# Side-chain requirements of a minibinder against a D-alanyl-D-alanine carboxypeptidase

The surface covered by the binder, on a D-alanyl-D-alanine carboxypeptidase from Desulfocapsaceae, was formed from helices, strands and loops, and mixed aromatic side chains with polar and charged ones. All structures and outcomes described here were computational predictions, not laboratory measurements.

Target sequence: MVIDGFYYIVPAPWAGNKIEAPALSSDSFRQVPAELTYNRTNIYVHSIALPPLLAMLDRAREDGVELLVESGYRSERYQRTIFKRMMAQGRIFTDIIRYVAPPGYSQHALGTAVDFHPSNWRFADTRAYAWLQENAAAFSFKETYSRSNKRNMPWEAWHWNYCGK

Starting minibinder, 81 residues: SAEEEILEIFEDALKELGVDISDEESLKEFRKFVVDDLLDGGSYPSKEDAIEAAKDIRDYMKENPPKNLEDAKKIISLQSR

The two are predicted to dock like this:
Amino acid sequence: MVIDGFYYIVPAPWAGNKIEAPALSSDSFRQVPAELTYNRTNIYVHSIALPPLLAMLDRAREDGVELLVESGYRSERYQRTIFKRMMAQGRIFTDIIRYVAPPGYSQHALGTAVDFHPSNWRFADTRAYAWLQENAAAFSFKETYSRSNKRNMPWEAWHWNYCGK
Amino acid sequence: SAEEEILEIFEDALKELGVDISDEESLKEFRKFVVDDLLDGGSYPSKEDAIEAAKDIRDYMKENPPKNLEDAKKIISLQSR
Repeated sequence: MVIDGFYYIVPAPWAGNKIEAPALSSDSFRQVPAELTYNRTNIYVHSIALPPLLAMLDRAREDGVELLVESGYRSERYQRTIFKRMMAQGRIFTDIIRYVAPPGYSQHALGTAVDFHPSNWRFADTRAYAWLQENAAAFSFKETYSRSNKRNMPWEAWHWNYCGK
Repeated sequence: SAEEEILEIFEDALKELGVDISDEESLKEFRKFVVDDLLDGGSYPSKEDAIEAAKDIRDYMKENPPKNLEDAKKIISLQSR
């Protein structure tokens, strides 16, 4: 891949996990209701993911669990911006990719992935995470980077992907 | 200013693409949205990065023309993050 005119080799584990995001029009996306987002009113997901997401969040609320979406669709252009920012701060490419999907490798570019608040290690200690582990599968949401994920990626307890039809 | 440059980038593109920007209230709302999204939202570490993003999104709009100002806001949201 190329960033600012320099070539970077994408190593394992990412190399086998490239995301093939189709070119989607704006009509393929639906806004997550602002009351279900942490601090943003303009979070979008793919239209196929919104109904099961809303059903899951409603069920969580019925069980006394609050889930707030902090991130949804993220374009590959913005994913490049994230990488450029980190490298401008002095981080090297091979260190960044240990924790951050390279452009072309983020499930957020599909529009089916959401990150729940707080989108950091603290999420793993929440009742919300325990609830998701027990209930998310019923809504076709999967923890992509689980503690023992087969991708050999760091655990991201906050990152869940809609895997339904 | 960076604000003026970003707004000019989008407004010039929208006019060129045939998107109606003549309604003063809608255009005022659009301008506020753009500034909030690209400059005040914390997504970009500098004004220069926000200007670069605006140029990239403009180029995206040339290949994916917005239907109206509401669609333009949606495209900017989708492509700015």

Initially, the binder's fourth helix lay across target Ser26, Phe29, Tyr44 and Tyr73. A binder loop containing Ser43, Tyr44 and Pro45 met the target helix bearing Tyr78, Thr81 and Arg85. Each mutant was made from, and compared with, the best design so far.

## 1. Asp71→Tyr

When Asp71→Tyr was applied to the binder, predicted binding went down. Asp71, in helix 4, had hydrogen-bonded to target Ser26, and the mutant could not be placed reliably. A bulky ring was probably a poor substitute for that compact acceptor. Aspartate was kept.

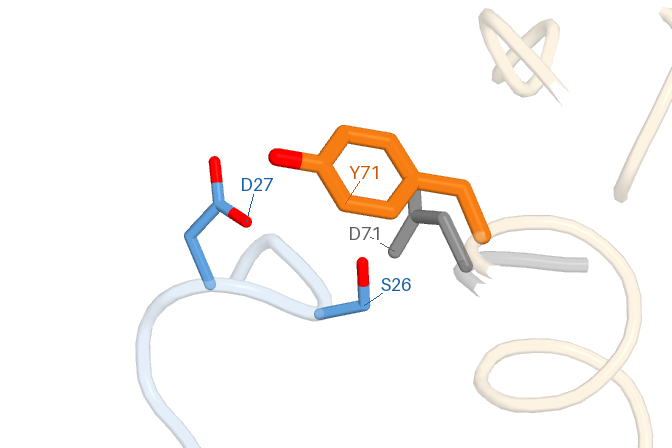
Asp71→Tyr beside target Ser26 and Asp27, with the old side chain gray, the new one orange and target residues blue. Only one of the repeated predictions is pictured each time, with dashes for its possible hydrogen bonds; the text follows the consensus of the predictions, so the two can differ.

## 2. Ser43→Asp

Given Ser43→Asp, modelled binding stayed about level. This loop residue kept its hydrogen bond to target Arg85 and lost the one to target Tyr78. Both involved the binder's backbone, which may explain why the added charge made little difference. The mutation was not adopted.

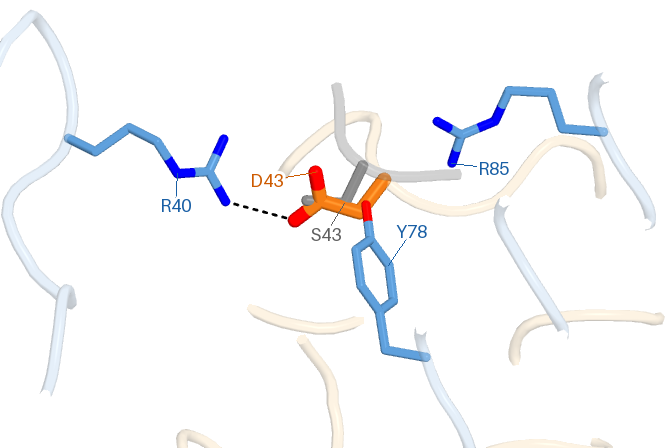
Ser43→Asp with target Arg40, Tyr78 and Arg85.

## 3. Lys74→Gln

Carrying Lys74→Gln, the binder formed a weaker predicted interaction. From helix 4, lysine had rested against target Ser26, Phe29 and Tyr44 and hydrogen-bonded to the backbone of the first two. The shorter glutamine may have reproduced neither role well, although its placement was uncertain. The starting design stood.

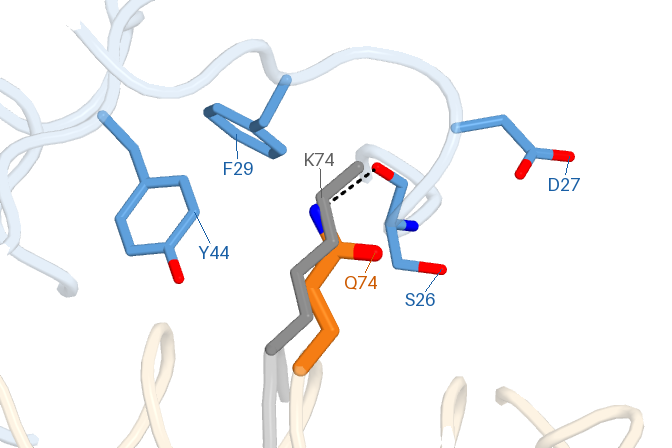
Lys74→Gln with target Ser26, Asp27, Phe29 and Tyr44.

## 4. Arg81→Glu

Once the binder acquired Arg81→Glu, the complex was predicted to be much less stable. The terminal arginine had leaned on target Tyr78 and shared a main-chain hydrogen bond with target Ser75. No dependable arrangement emerged for the discarded mutant, leaving lost packing and charge reversal as possible causes.

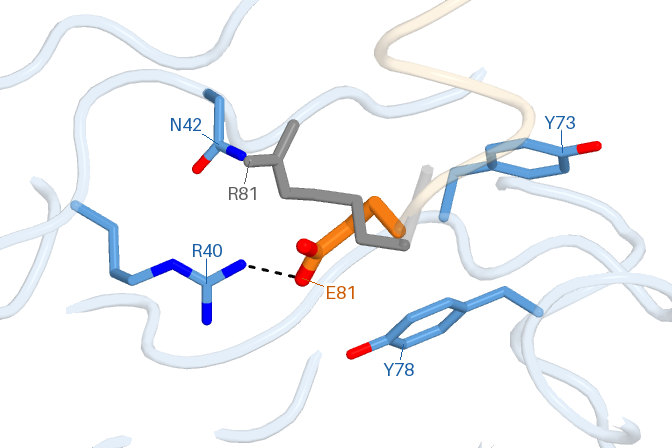
Arg81→Glu with target Arg40, Asn42, Tyr73 and Tyr78.

## 5. Tyr44→Asp/Asp56→Glu

For Tyr44→Asp/Asp56→Glu, binding was expected to rise. Binder loop position 44 exchanged packing against target Tyr78 and Thr81 for a salt bridge to target Arg85. In helix 3, Asp56 had only grazed target Arg77, whereas glutamate, longer by a methylene group, lay against it and formed a salt bridge. Both mutations were carried forward, although this comparison could not separate their effects.

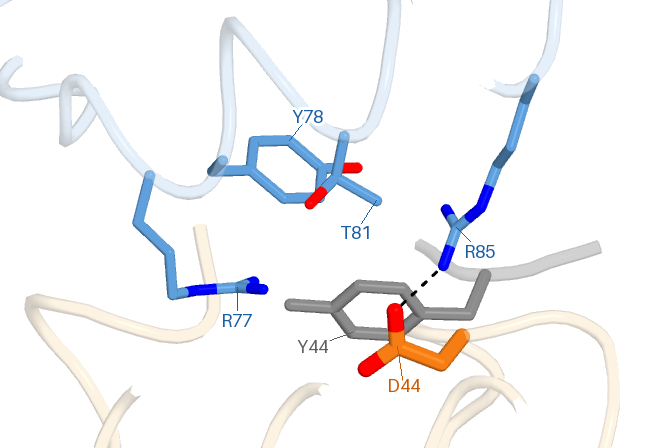
Tyr44→Asp with target Arg77, Tyr78, Thr81 and Arg85.

## 6. Asp44→Tyr

The reversion Asp44→Tyr left predicted affinity essentially unchanged. Tyrosine gave up the salt bridge to target Arg85 but hydrogen-bonded to target Arg77 and packed against target Tyr78. Since this mutant differed from the start only by Glu56, that residue probably accounted for the preceding gain. The best design so far retained Asp44.

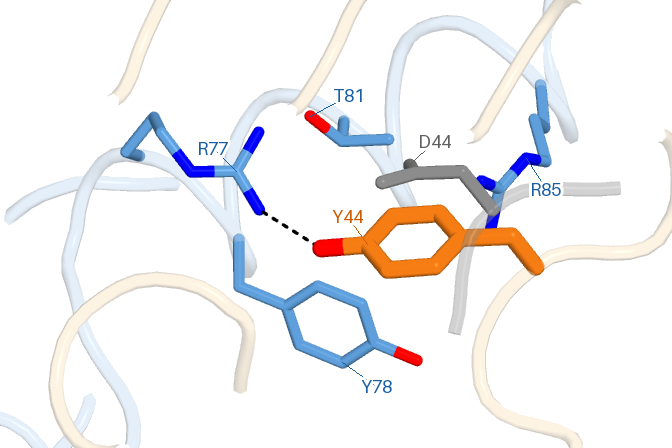
Asp44→Tyr with target Arg77, Tyr78, Thr81 and Arg85.

## 7. Tyr60→Phe/Gln79→Arg

When Tyr60→Phe/Gln79→Arg was introduced, computed binding went down sharply. Tyr60, in helix 3, had hydrogen-bonded to the backbone of target Leu24, and the backbone of Gln79, in helix 4, to target Ser75 and Arg77. Removing the hydroxyl or adding positive charge near target Arg77 could have been responsible, but the modelled complex was too uncertain to tell. Neither mutation was kept.

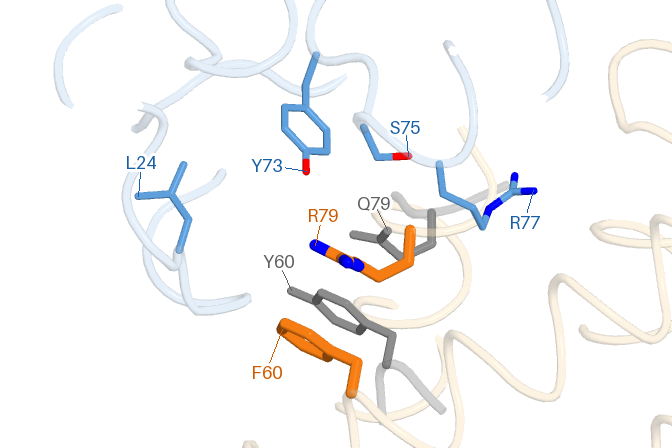
Tyr60→Phe/Gln79→Arg with target Leu24, Tyr73, Ser75 and Arg77.

## 8. Ser43→Leu/Tyr60→Leu/Lys74→Val

Given Ser43→Leu/Tyr60→Leu/Lys74→Val, predicted binding rose, and all three mutations were retained. Leu43 packed against target Tyr78, while Leu60 traded the tyrosine's hydrogen bond for packing along target Arg77. Val74 touched only target Ser26, losing the lysine's hydrogen bonds but also removing a positive charge near target Arg30.

Elsewhere, binder Glu56 gained a salt bridge to target Lys84, and binder Asn64 and Asp71 gained hydrogen bonds to the target backbone, although Arg81 lost one. Nonpolar packing and reduced repulsion plausibly helped, but no single mutation could be credited.

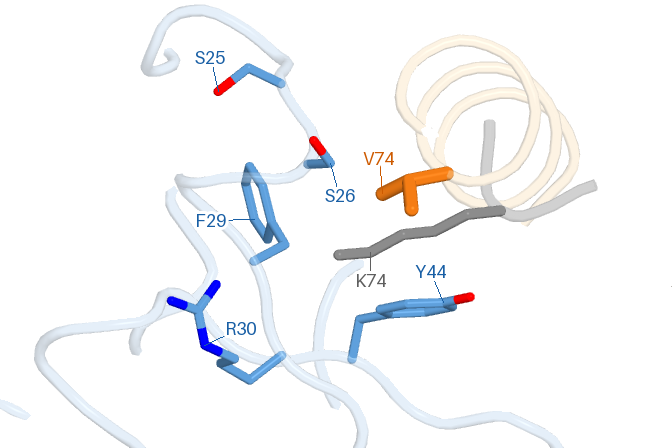
Lys74→Val with target Ser25, Ser26, Phe29, Arg30 and Tyr44.

## 9. Leu60→Tyr/Asp71→Thr

Carrying Leu60→Tyr/Asp71→Thr, the binder formed a far weaker modelled interaction than the best design so far. Tyr60 lay against target Leu24 instead of Arg77. Thr71 merely brushed target Leu24, lacking the aspartate's hydrogen bonds to target Ser26. This resembled the cost of replacing Asp71 in mutant 1, though Tyr60 may have contributed. The pair was dropped.

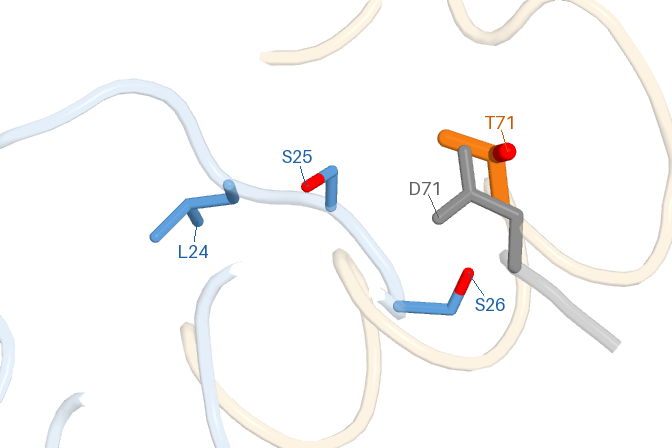
Asp71→Thr with target Leu24, Ser25 and Ser26.

## 10. Leu60→Tyr/Asp71→Arg/Leu78→Gly

With Leu60→Tyr/Asp71→Arg/Leu78→Gly, the complex was expected to be much less stable, and its geometry was unresolved. Leu78, in helix 4, had nestled among target Leu24, Phe29, Tyr44 and Tyr73. Glycine would leave that patch uncovered and tends to loosen helices, but the accompanying mutations also replaced partners of target Arg77 and Ser26. None was retained.

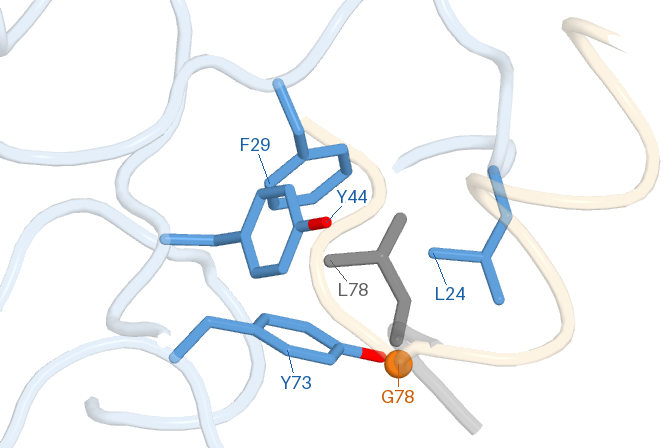
Leu78→Gly, with the mutant superimposed on the earlier design's pose, beside target Leu24, Phe29, Tyr44 and Tyr73.

## 11. Ser77→Trp

For Ser77→Trp, binding was expected to fall steeply. This helix 4 serine had hydrogen-bonded to target Tyr44; tryptophan packed against target Asn42 and Tyr44 without that bond. Salt bridges from binder Asp44 to target Arg85 and from binder Glu56 to target Lys84 also disappeared, suggesting that the large ring shifted the binder. Serine stayed.

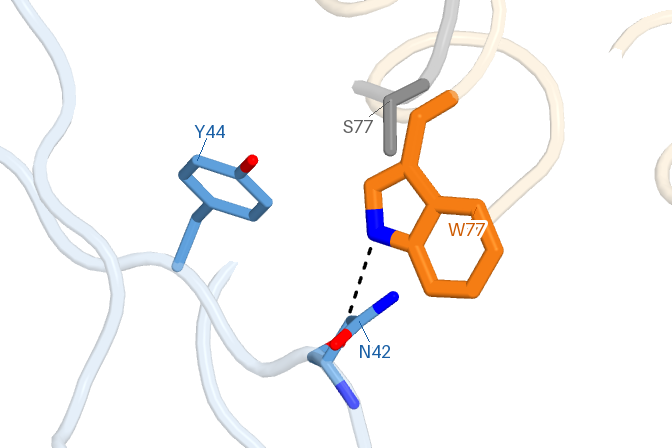
Ser77→Trp with target Asn42 and Tyr44.

## 12. Gly41→Ser

The effect of Gly41→Ser was to raise predicted affinity, and it was carried forward. Neither residue made persistent contact with the target, so the contacts did not explain the gain. Serine may have restricted a flexible binder loop.

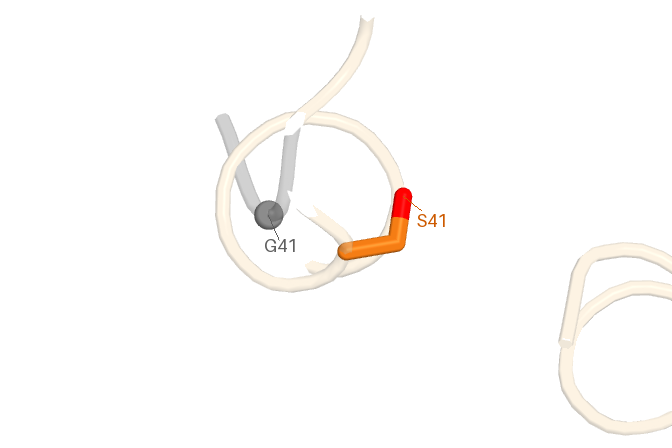
Gly41→Ser, with no target residue near enough to be drawn.

## 13. Asp49→Asn/Leu78→Gln

When Asp49→Asn/Leu78→Gln was applied, predicted binding went down markedly, with no trustworthy placement of the binder. Asp49, in helix 3, had scarcely reached target Arg85, whereas Leu78 had covered target Phe29, Tyr44 and Tyr73. A polar amide among those rings seemed the likelier cause, although the lost charge could not be excluded. The mutant was set aside.

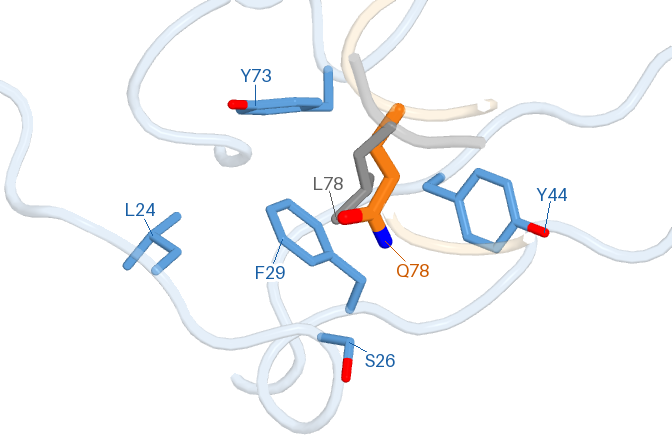
Leu78→Gln with target Leu24, Ser26, Phe29, Tyr44 and Tyr73.

## 14. Leu78→Met/Arg81→Thr

Given Leu78→Met/Arg81→Thr, computed binding dropped substantially. Methionine preserved the leucine's aromatic partners, but threonine only skimmed the surface where arginine had packed against target Asn42 and hydrogen-bonded to its backbone. Binder Glu56 also lost its salt bridges. Together with mutant 4, this pointed toward Arg81, without establishing that methionine was harmless. Neither mutation was adopted.

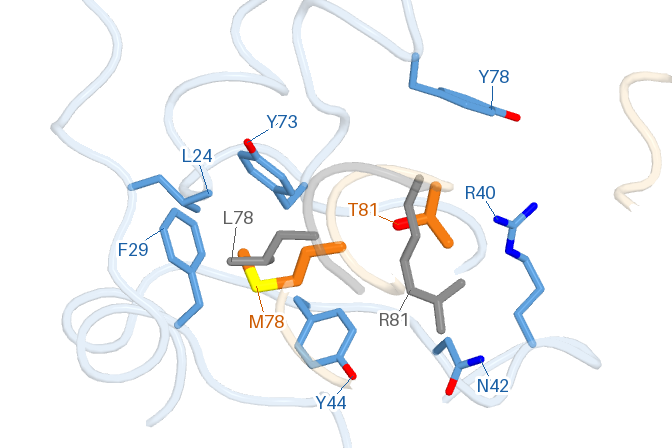
Leu78→Met/Arg81→Thr with target residues including Phe29, Asn42, Tyr44 and Tyr73.

## 15. Ile57→Tyr

Carrying Ile57→Tyr, the binder was predicted to interact far more weakly. Ile57, in helix 3, had made only marginal contact with target Arg77, too little to explain the loss. Tyrosine may have crowded the interface or the binder's own fold, but no reliable complex was obtained. Isoleucine was kept.

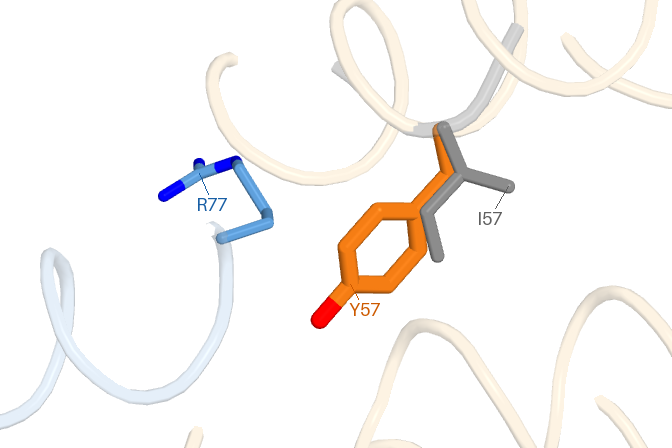
Ile57→Tyr with target Arg77.

## 16. Asp44→Tyr

Once this background acquired Asp44→Tyr, the complex was predicted to be more stable, and the mutation was kept. Asp44 no longer had a lasting target partner, whereas tyrosine hydrogen-bonded to target Arg77 and packed against target Tyr78. Binder Ile57 also settled against target Arg77, and binder Arg81 regained its main-chain bond to target Ser75. Unlike in mutant 6, no salt bridge was sacrificed, which may explain the different outcome.

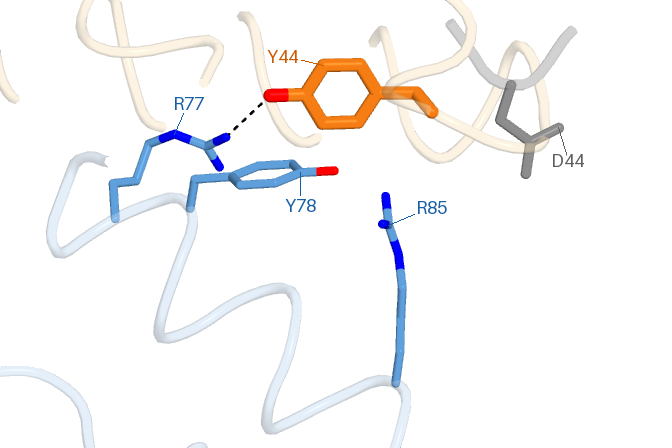
Asp44→Tyr with target Arg77, Tyr78 and Arg85.

## The final design and the preferences of the target

Mutant 16 was the best design overall and was predicted to bind far better than the start, with a confidently modelled interface. Its net mutations were Gly41→Ser/Ser43→Leu/Asp56→Glu/Tyr60→Leu/Lys74→Val.

Final sequence: SAEEEILEIFEDALKELGVDISDEESLKEFRKFVVDDLLDSGLYPSKEDAIEAAKEIRDLMKENPPKNLEDAKVIISLQSR

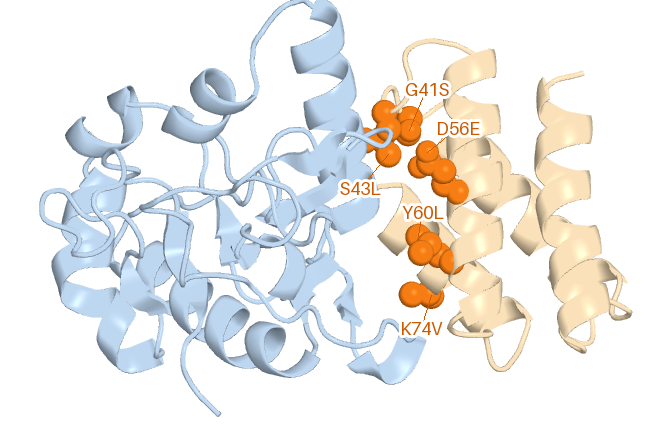
The final complex, with the target pale blue, the binder pale orange and side chains that differ from the start as orange spheres.

Along binder helix 4, the predictions favored a hydrophobic leucine at 78 against target Leu24, Phe29, Tyr44 and Tyr73, an aspartate at 71 to accept hydrogen bonds from target Ser26, and a small serine at 77 beside target Tyr44. Just beyond the helix, they favored a long arginine at 81 against target Asn42.

Around target Arg77, they favored a glutamate at binder position 56, long enough to form salt bridges with both that arginine and target Lys84, supported by aliphatic Ile57 and Leu60. Binder Leu43, Leu60 and Val74 were favored only as a group. In the binder loop, serine was preferred to glycine at 41, and tyrosine to aspartate at 44 once the aspartate lacked a partner.

The predictions disfavored bulky aromatic residues at binder positions 57, 71 and 77, glutamine at 74, glutamate at 81, and combinations that placed glycine or a polar amide at 78.